The target was an addiction module antitoxin from Campylobacterales, or possibly one domain of that protein.

Target sequence: MLDIYYENSFKADYKKLVKQGFDIDLLSTAIEYLINKIELPKKYKNHSLTGSFKGYFDCHLKPDCVLIYKIENNTLYLVRIGSHSNLFKSYK

The site was largely helical, comprising target residues between F10 and K15 and between I24 and I35, together with Y6 on a strand. It mixed aromatic and aliphatic side chains with polar and charged ones.

The binder was a 116-residue nanobody with the starting sequence: QLQLVESGGGLVQAGGSMRLSCAASGSIAISNMGWHRQAPGKQRELVAAIQFFSTNYDDSVKGRFTISRDNTKNTVYLQMNSLKVEDTAVYYCARRTSLSSGSYYWGQGTQVTVSS

The two are predicted to dock like this:
Amino acid sequence: MLDIYYENSFKADYKKLVKQGFDIDLLSTAIEYLINKIELPKKYKNHSLTGSFKGYFDCHLKPDCVLIYKIENNTLYLVRIGSHSNLFKSYK
Amino acid sequence: QLQLVESGGGLVQAGGSMRLSCAASGSIAISNMGWHRQAPGKQRELVAAIQFFSTNYDDSVKGRFTISRDNTKNTVYLQMNSLKVEDTAVYYCARRTSLSSGSYYWGQGTQVTVSS
């Protein structure tokens, strides 16, 4: 089972989503697959990112909510969560 | 199976403080963990819950009770301050599953009695 690390950016994103009524169970379900090293089902559209985000992954918790993460040194790093458009604005 | 064991209950005077502990037999790092209570003749009610960094509280305990978690010890705490007689109840630790229709694992409960 992987250890979990919450980056400060993820914590901020998470707080915004909770205020907006995001279903936290969607996040918990995806993390459960990841920490147990189980391949995410196809519906998550999990894929590696390129360019400046090489080594990171994007998975869809629902159509307008993605989780950005990486796995390194037996640790799941939760990096960002939110809408695709908002997250790209933040990565400059 | 995940097991939850509460401790720390007992008798306390009104205005006093008490800390409840809930030891889990497995990881609770991503779990929706909570404290519920049931007073005699009443239904079991949510007191406080924690998931990731988010906490929520019943209005009757806000500012007096604090839920926290130590993932290295797989333990959830309830710090209860400024206790009132109406806080008298059996307190239950609970885990809500995220993979099913909202099932709970319950602890055995610990009695908290607040005397005037």
């Amino acid at each position: 089972m992987l250890d979990i690390y919450y980056e400060n950016s993820f914590k901020a994103d998470y707080k915004k989503l909770v205020k907006q009524g995001f279903d936290i169970d969607l996040l918990s379900t995806a993390i459960e697959y990841l920490i147990n090293k189980i391949e995410l089902p196809k519906k998550y559209k999990n894929h590696s990112l390129t360019g400046s985000f090489k080594g990171y992954f994007d998975c869809h918790l629902k159509p307008d909510c993605v989780l950005i993460y990486k796995i390194e040194n037996n640790t799941l790093y939760l990096v960002r969560i939110g809408s695709h458009s908002n997250l790209f604005k933040s990565y400059k | 199976q995940l097991q939850l064991v509460e401790s720390g209950g007992g008798l306390v005077q009104a205005g006093g403080s008490m800390r409840l502990s809930c030891a889990a037999s497995g990881s609770i790092a991503i779990s929706n963990m909570g404290w519920h209570r049931q007073a005699p003749g009443k239904q079991r009610e949510l007191v406080a819950a924690i998931q990731f960094f988010s906490t929520n509280y019943d209005d009757s305990v806000k500012g007096r009770f604090t839920i926290s978690r130590d993932n290295t010890k797989n333990t959830v705490y309830l710090q209860m301050n400024s206790l009132k007689v109406e806080d008298t109840a059996v307190y239950y630790c609970a885990r809500r599953t995220s993979l099913s229709s909202g099932s709970y694992y319950w602890g055995q409960g610990t009695q908290v009695t607040v005397s005037s």

Residues were numbered sequentially along each chain, not by an antibody scheme. At the start, I30 in the binder's CDR1 loop lay against target I31 and E32. In CDR2, Q51 hydrogen-bonded to target S28, while F52 and F53 both met target Y6 and Y14. In CDR3, L99 touched target E32.

Each step changed the best binder so far, called the reference, and was compared with it. All structures and effects on binding were computed, and none was measured experimentally.

## Step 1: F53I and S54R

The CDR2 changes F53I and S54R together had a negative predicted effect. Binder F53 had packed against target Y6, F10, K11 and Y14, while S54 had only grazed Y14. The variant could not be placed reliably. Loss of the ring's packing was a plausible cause, but neither change was isolated.

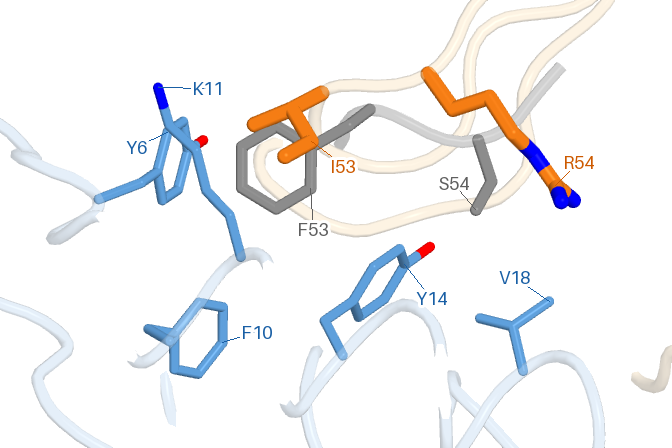
Binder changes F53I and S54R, with old side chains gray, new ones orange, and target Y6, F10, K11, Y14 and V18 blue. Throughout, dashed lines are the polar contacts of just the one model drawn; only those that persist from model to model count as bonds in the text.

## Step 2: F53H

For F53H alone, the predicted effect was also negative, and no dependable binding pose emerged. Histidine is aromatic but smaller and more polar than phenylalanine, which probably suited the surface around target Y6, F10 and Y14 less well.

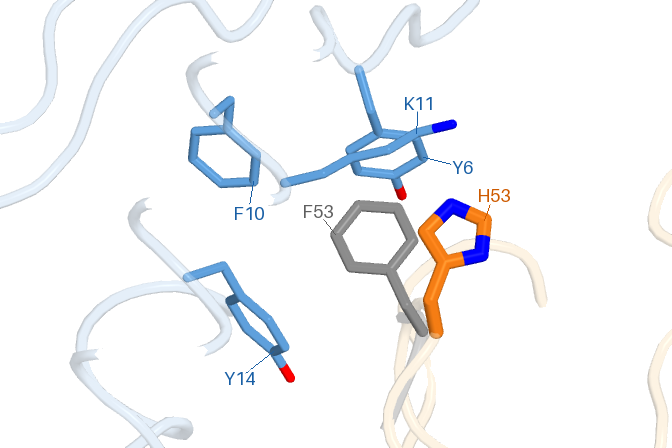
F53H laid onto the reference pose, with target Y6, F10, K11 and Y14.

## Step 3: I30T

The CDR1 change I30T had a positive predicted effect and entered the reference. Threonine kept isoleucine's packing against target I31 and E32 and added a hydrogen bond to E32. It also gained packing and a backbone hydrogen bond with target S28. Its methyl and hydroxyl groups apparently matched this partly nonpolar, partly acidic patch.

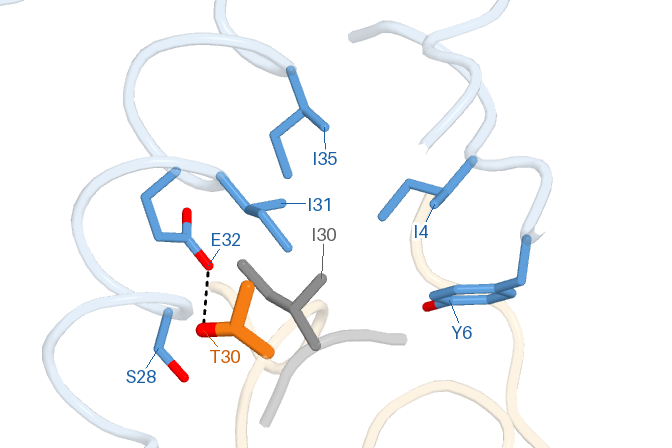
I30T beside target S28, I31, E32 and nearby residues.

## Step 4: S98E and S101P

Combining S98E and S101P in CDR3 gave a strongly negative predicted effect. Binder S98 had lightly touched target D25, and S101 had made no lasting contact. The variant's pose was uncertain. Glutamate may have been repelled by target D25, or proline may have distorted the loop.

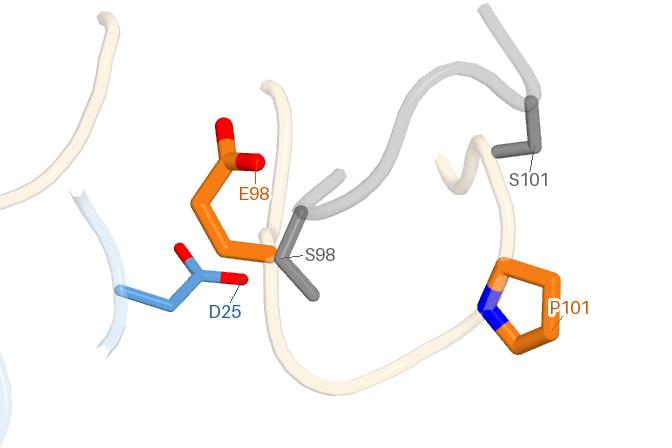
S98E and S101P laid onto the reference pose, with target D25.

## Step 5: S54E

With S54E, the predicted effect was positive, and the change was carried forward. Where serine had scarcely reached target Y14, glutamate packed against it. The gain may have reflected the longer side chain more than its charge, since no salt bridge appeared.

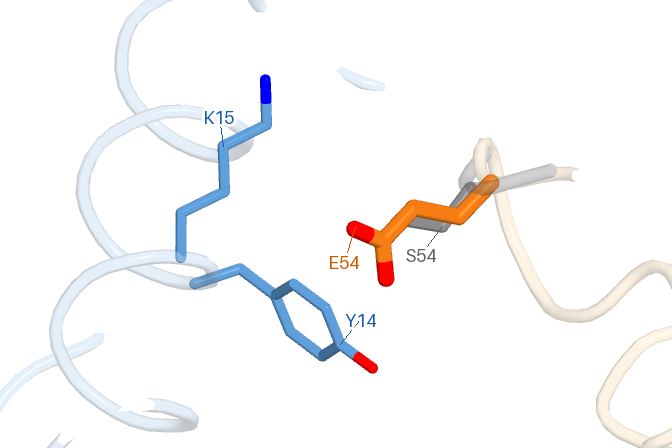
S54E beside target Y14 and K15.

## Step 6: F53D

F53D produced a negative predicted effect. Aspartate formed a salt bridge with target K11 but gave up the ring's packing across Y6, F10, K11, Y14 and K15. The binder shifted, and its T30 lost contacts with target S28 and E32 while gaining others with F10 and Y14. The charge pair apparently did not make up for these losses.

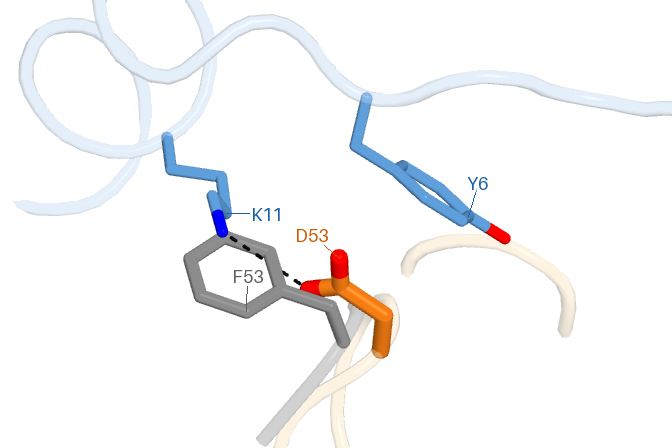
F53D with target Y6 and K11, the reference binder laid onto the new pose.

## Step 7: F53Q

The predicted effect of F53Q was strongly negative. The binder adopted a different pose, in which glutamine retained only target Y6 among phenylalanine's partners. A flexible, polar side chain seemed unable to anchor CDR2 as the ring had.

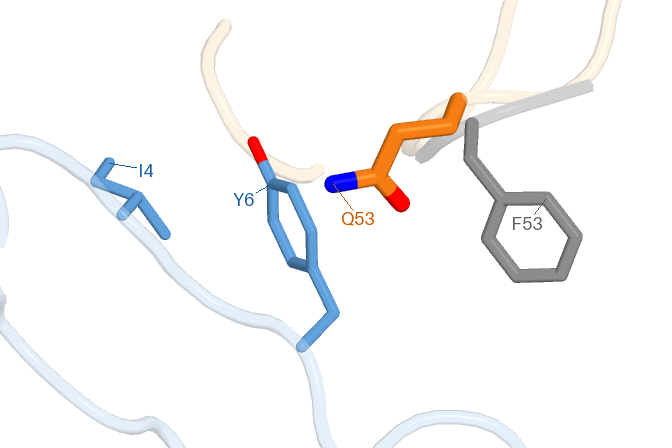
F53Q with target I4 and Y6, the reference binder laid onto the new pose.

## Step 8: F53T

F53T likewise had a strongly negative predicted effect, and the binder's placement was unresolved. Threonine was probably too short and polar to cover the target surface that phenylalanine had spanned, from Y6 to Y14 and K15.

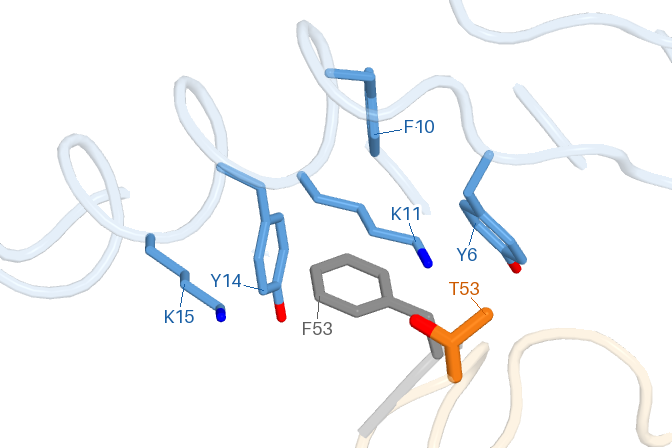
F53T laid onto the reference pose, with target Y6, F10, K11, Y14 and K15.

## Step 9: F52I

At the adjacent position, F52I had a large negative predicted effect. Binder F52 had nestled among target Y6, Y14, L27, S28 and I31, whereas the variant yielded no trustworthy pose. Because isoleucine is also nonpolar, the ring's size and flat shape probably mattered beyond its hydrophobicity.

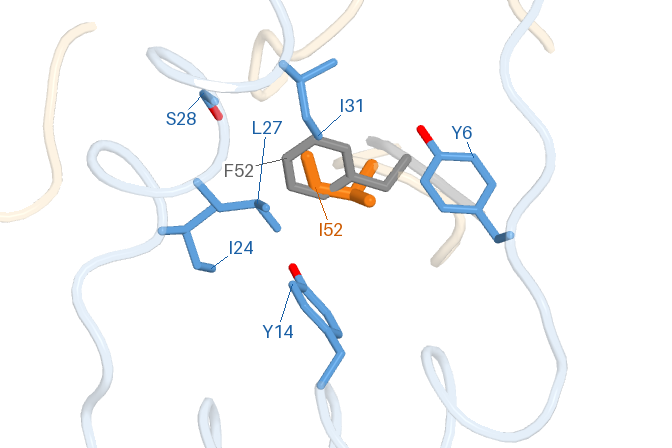
F52I among target Y6, Y14, I24, L27, S28 and I31.

## Step 10: T30H and F52M

When T30H accompanied F52M, the predicted effect was strongly negative. Methionine kept phenylalanine's partners, but the pose shifted. Histidine lost threonine's hydrogen bond to target E32, instead bonding to Y6 and touching I4. Added bulk at binder position 30, the missing ring at 52, or both could have been responsible.

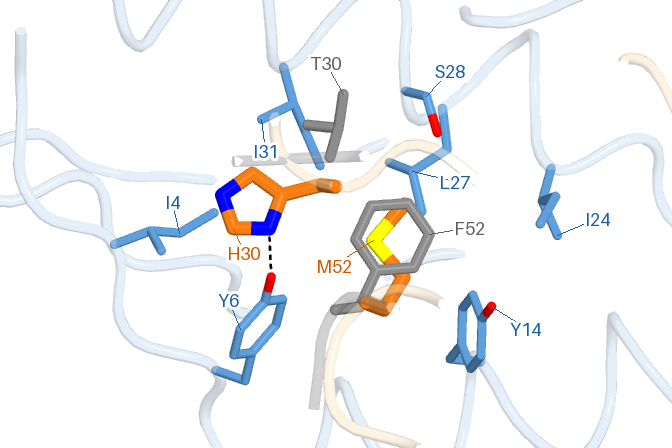
T30H and F52M with target I4, Y6, Y14, I24, L27, S28 and I31.

## Step 11: F52Y

F52Y had an essentially neutral predicted effect, so the reference kept F52. Tyrosine preserved packing against target Y6, Y14, L27 and I31, and hydrogen-bonded to S28 and the backbone of I24 and S28. The cost of removing water from its hydroxyl may have offset those bonds.

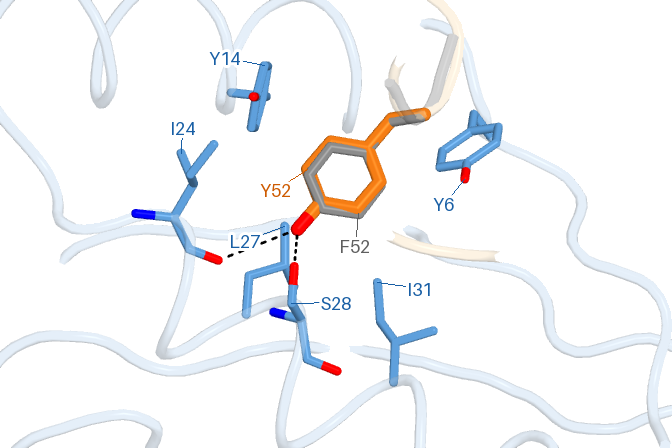
F52Y among target Y6, Y14, I24, L27, S28 and I31.

## Step 12: L99G and S100R

The CDR3 pair L99G and S100R had a positive predicted effect, and both changes were retained. Neither position touched the target consistently in the reference or the variant, so direct contacts did not explain the gain.

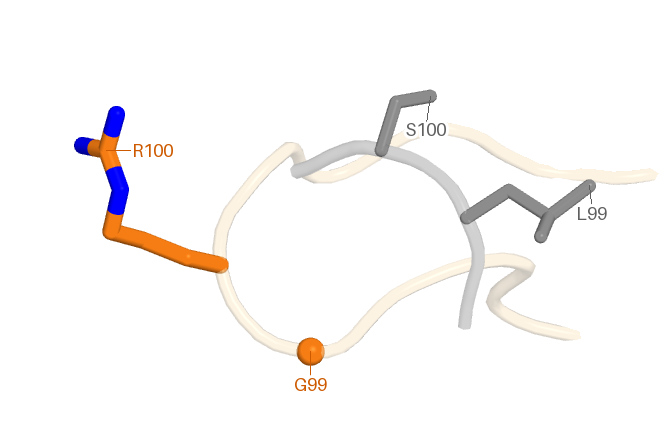
L99G and S100R, the reference binder laid onto the new pose, with no target residue close enough to draw.

## Step 13: T30Y

For T30Y, the predicted effect was strongly negative. Tyrosine packed against target I4, I31 and I35 and made a backbone hydrogen bond to S28, but lost threonine's packing and hydrogen bond with E32. The large ring seemed a poor substitute for a compact side chain here.

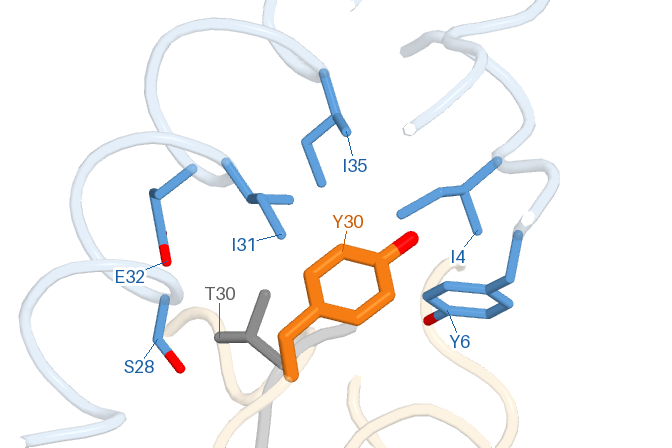
T30Y with target I4, Y6, S28, I31, E32 and I35.

## Step 14: T30I and F53Y

Together, T30I and F53Y had a strongly negative predicted effect and left the pose in doubt. Restoring isoleucine removed the hydroxyl that had bonded to target E32, reversing step 3. Tyrosine added a hydroxyl to the ring that had lain against target F10 and its neighbors, but its share of the loss was unknown.

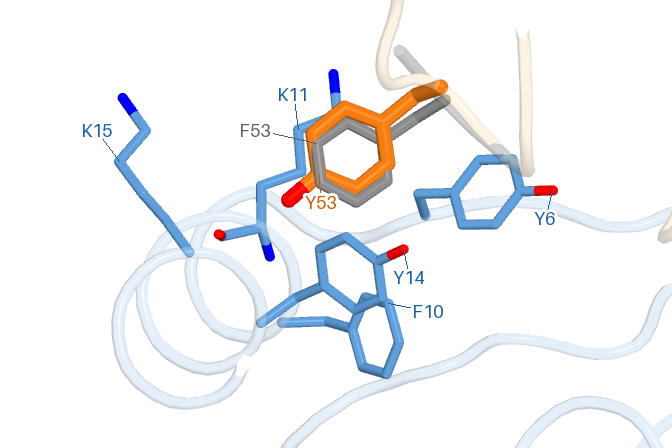
F53Y with target Y6, F10, K11, Y14 and K15.

## Step 15: E54M and S98R

E54M with S98R gave a positive predicted effect, and the variant became the reference. Methionine packed against target Y14 and K15, which glutamate had by then only brushed. Binder S98 had lacked a stable contact, whereas arginine lay against target D25, hydrogen-bonded to T29 and formed a salt bridge with E32.

Binder T30 also gained a backbone hydrogen bond to target S28, while binder S27 lost its bond to target E32. Both the nonpolar packing and the complementary charge could have contributed.

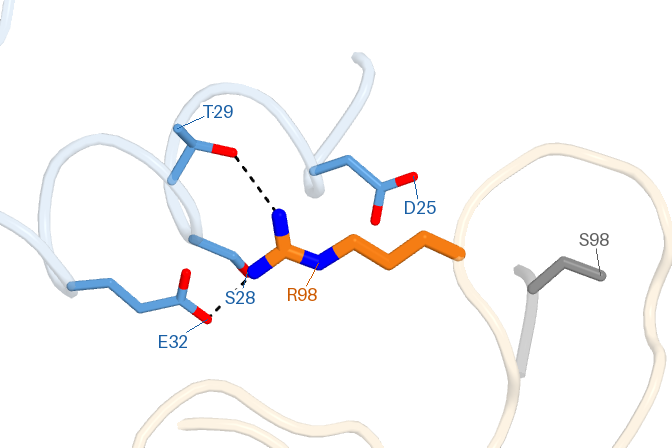
S98R with target D25, S28, T29 and E32.

## Step 16: F52L and R98K

The predicted effect of F52L with R98K was strongly negative. Lysine kept arginine's interactions with target D25, T29 and E32. Leucine lost phenylalanine's packing against target I24 and S28, and binder F53 lost touch with target K15. This suggested poorer CDR2 packing, although a cost from lysine could not be excluded.

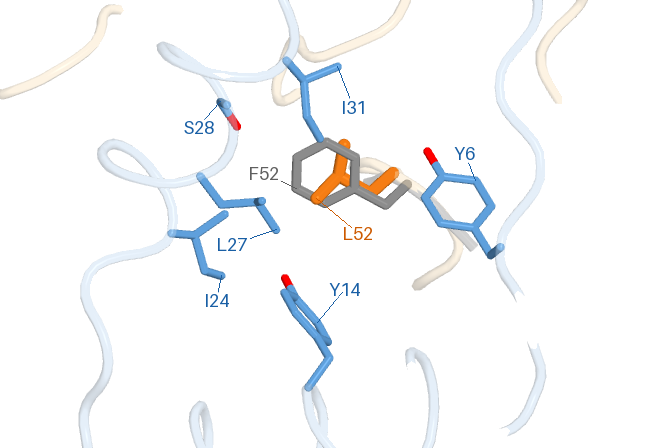
F52L among target Y6, Y14, I24, L27, S28 and I31.

## Step 17: T30V and F52L

Pairing T30V with F52L had a negative predicted effect. Valine preserved threonine's packing but lacked the hydroxyl to bond with target E32. Leucine again missed target I24 and S28, and binder F53 again lost target K15. New contacts from binder Q51 and R98 to target S28 apparently did not compensate.

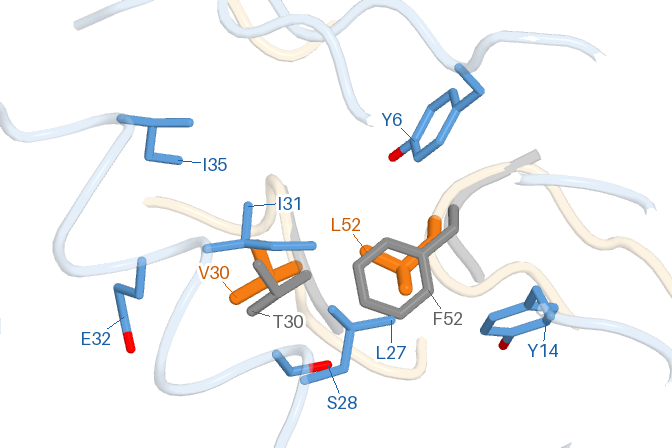
T30V and F52L with target Y6, Y14, L27, S28, I31, E32 and I35.

## Step 18: T30S

T30S had a negative predicted effect. Serine kept the hydrogen bonds to target S28 and E32 but no longer reached I31, suggesting that threonine's methyl group mattered too. Binder R98 gained packing against target S28 and lost its salt bridge with E32.

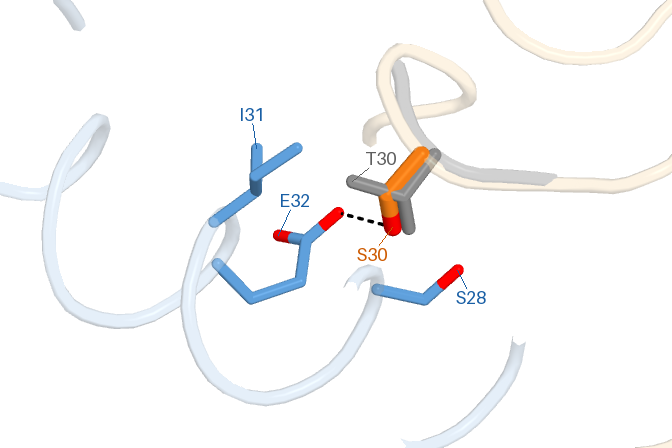
T30S beside target S28, I31 and E32.

## Best design and target preferences

The best design was the reference from step 15, carrying I30T, S54M, S98R, L99G and S100R. Their combined predicted effect relative to the start was strongly positive. The interface was modelled with confidence and included a backbone hydrogen bond from binder G99 to target D25.

Final sequence: QLQLVESGGGLVQAGGSMRLSCAASGSIATSNMGWHRQAPGKQRELVAAIQFFMTNYDDSVKGRFTISRDNTKNTVYLQMNSLKVEDTAVYYCARRTRGRSGSYYWGQGTQVTVSS

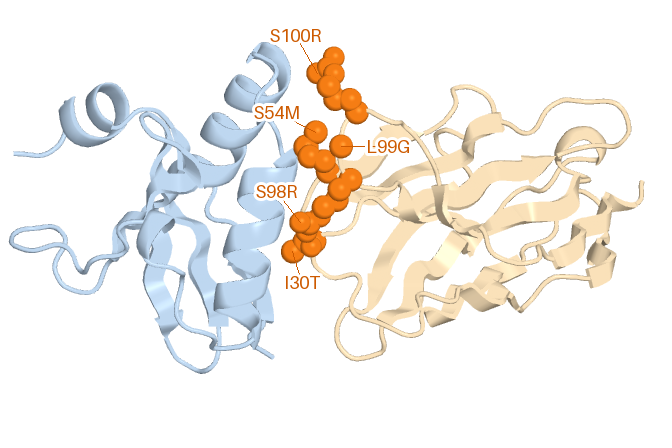
The final complex, with the target pale blue, the binder pale orange, and side chains that differ from the start as orange spheres.

The predictions favored an aromatic pair in CDR2. Binder position 52 accepted phenylalanine or tyrosine against target Y6, Y14, L27 and I31, while position 53 did best with phenylalanine across target Y6, F10, K11, Y14 and K15. At binder position 30 they favored threonine, which both packed against target I31 and hydrogen-bonded to E32. Methionine at binder position 54, reaching target Y14 and K15, and arginine at 98, spanning target D25 to E32, were favored as a pair.

The predictions argued against smaller polar or charged residues at binder position 53, isoleucine at 52, and either a bulky ring or loss of the methyl group at 30. Other nonaromatic residues at 52, glutamate at 98 and proline at 101 also looked best avoided, although they were tried only alongside other changes.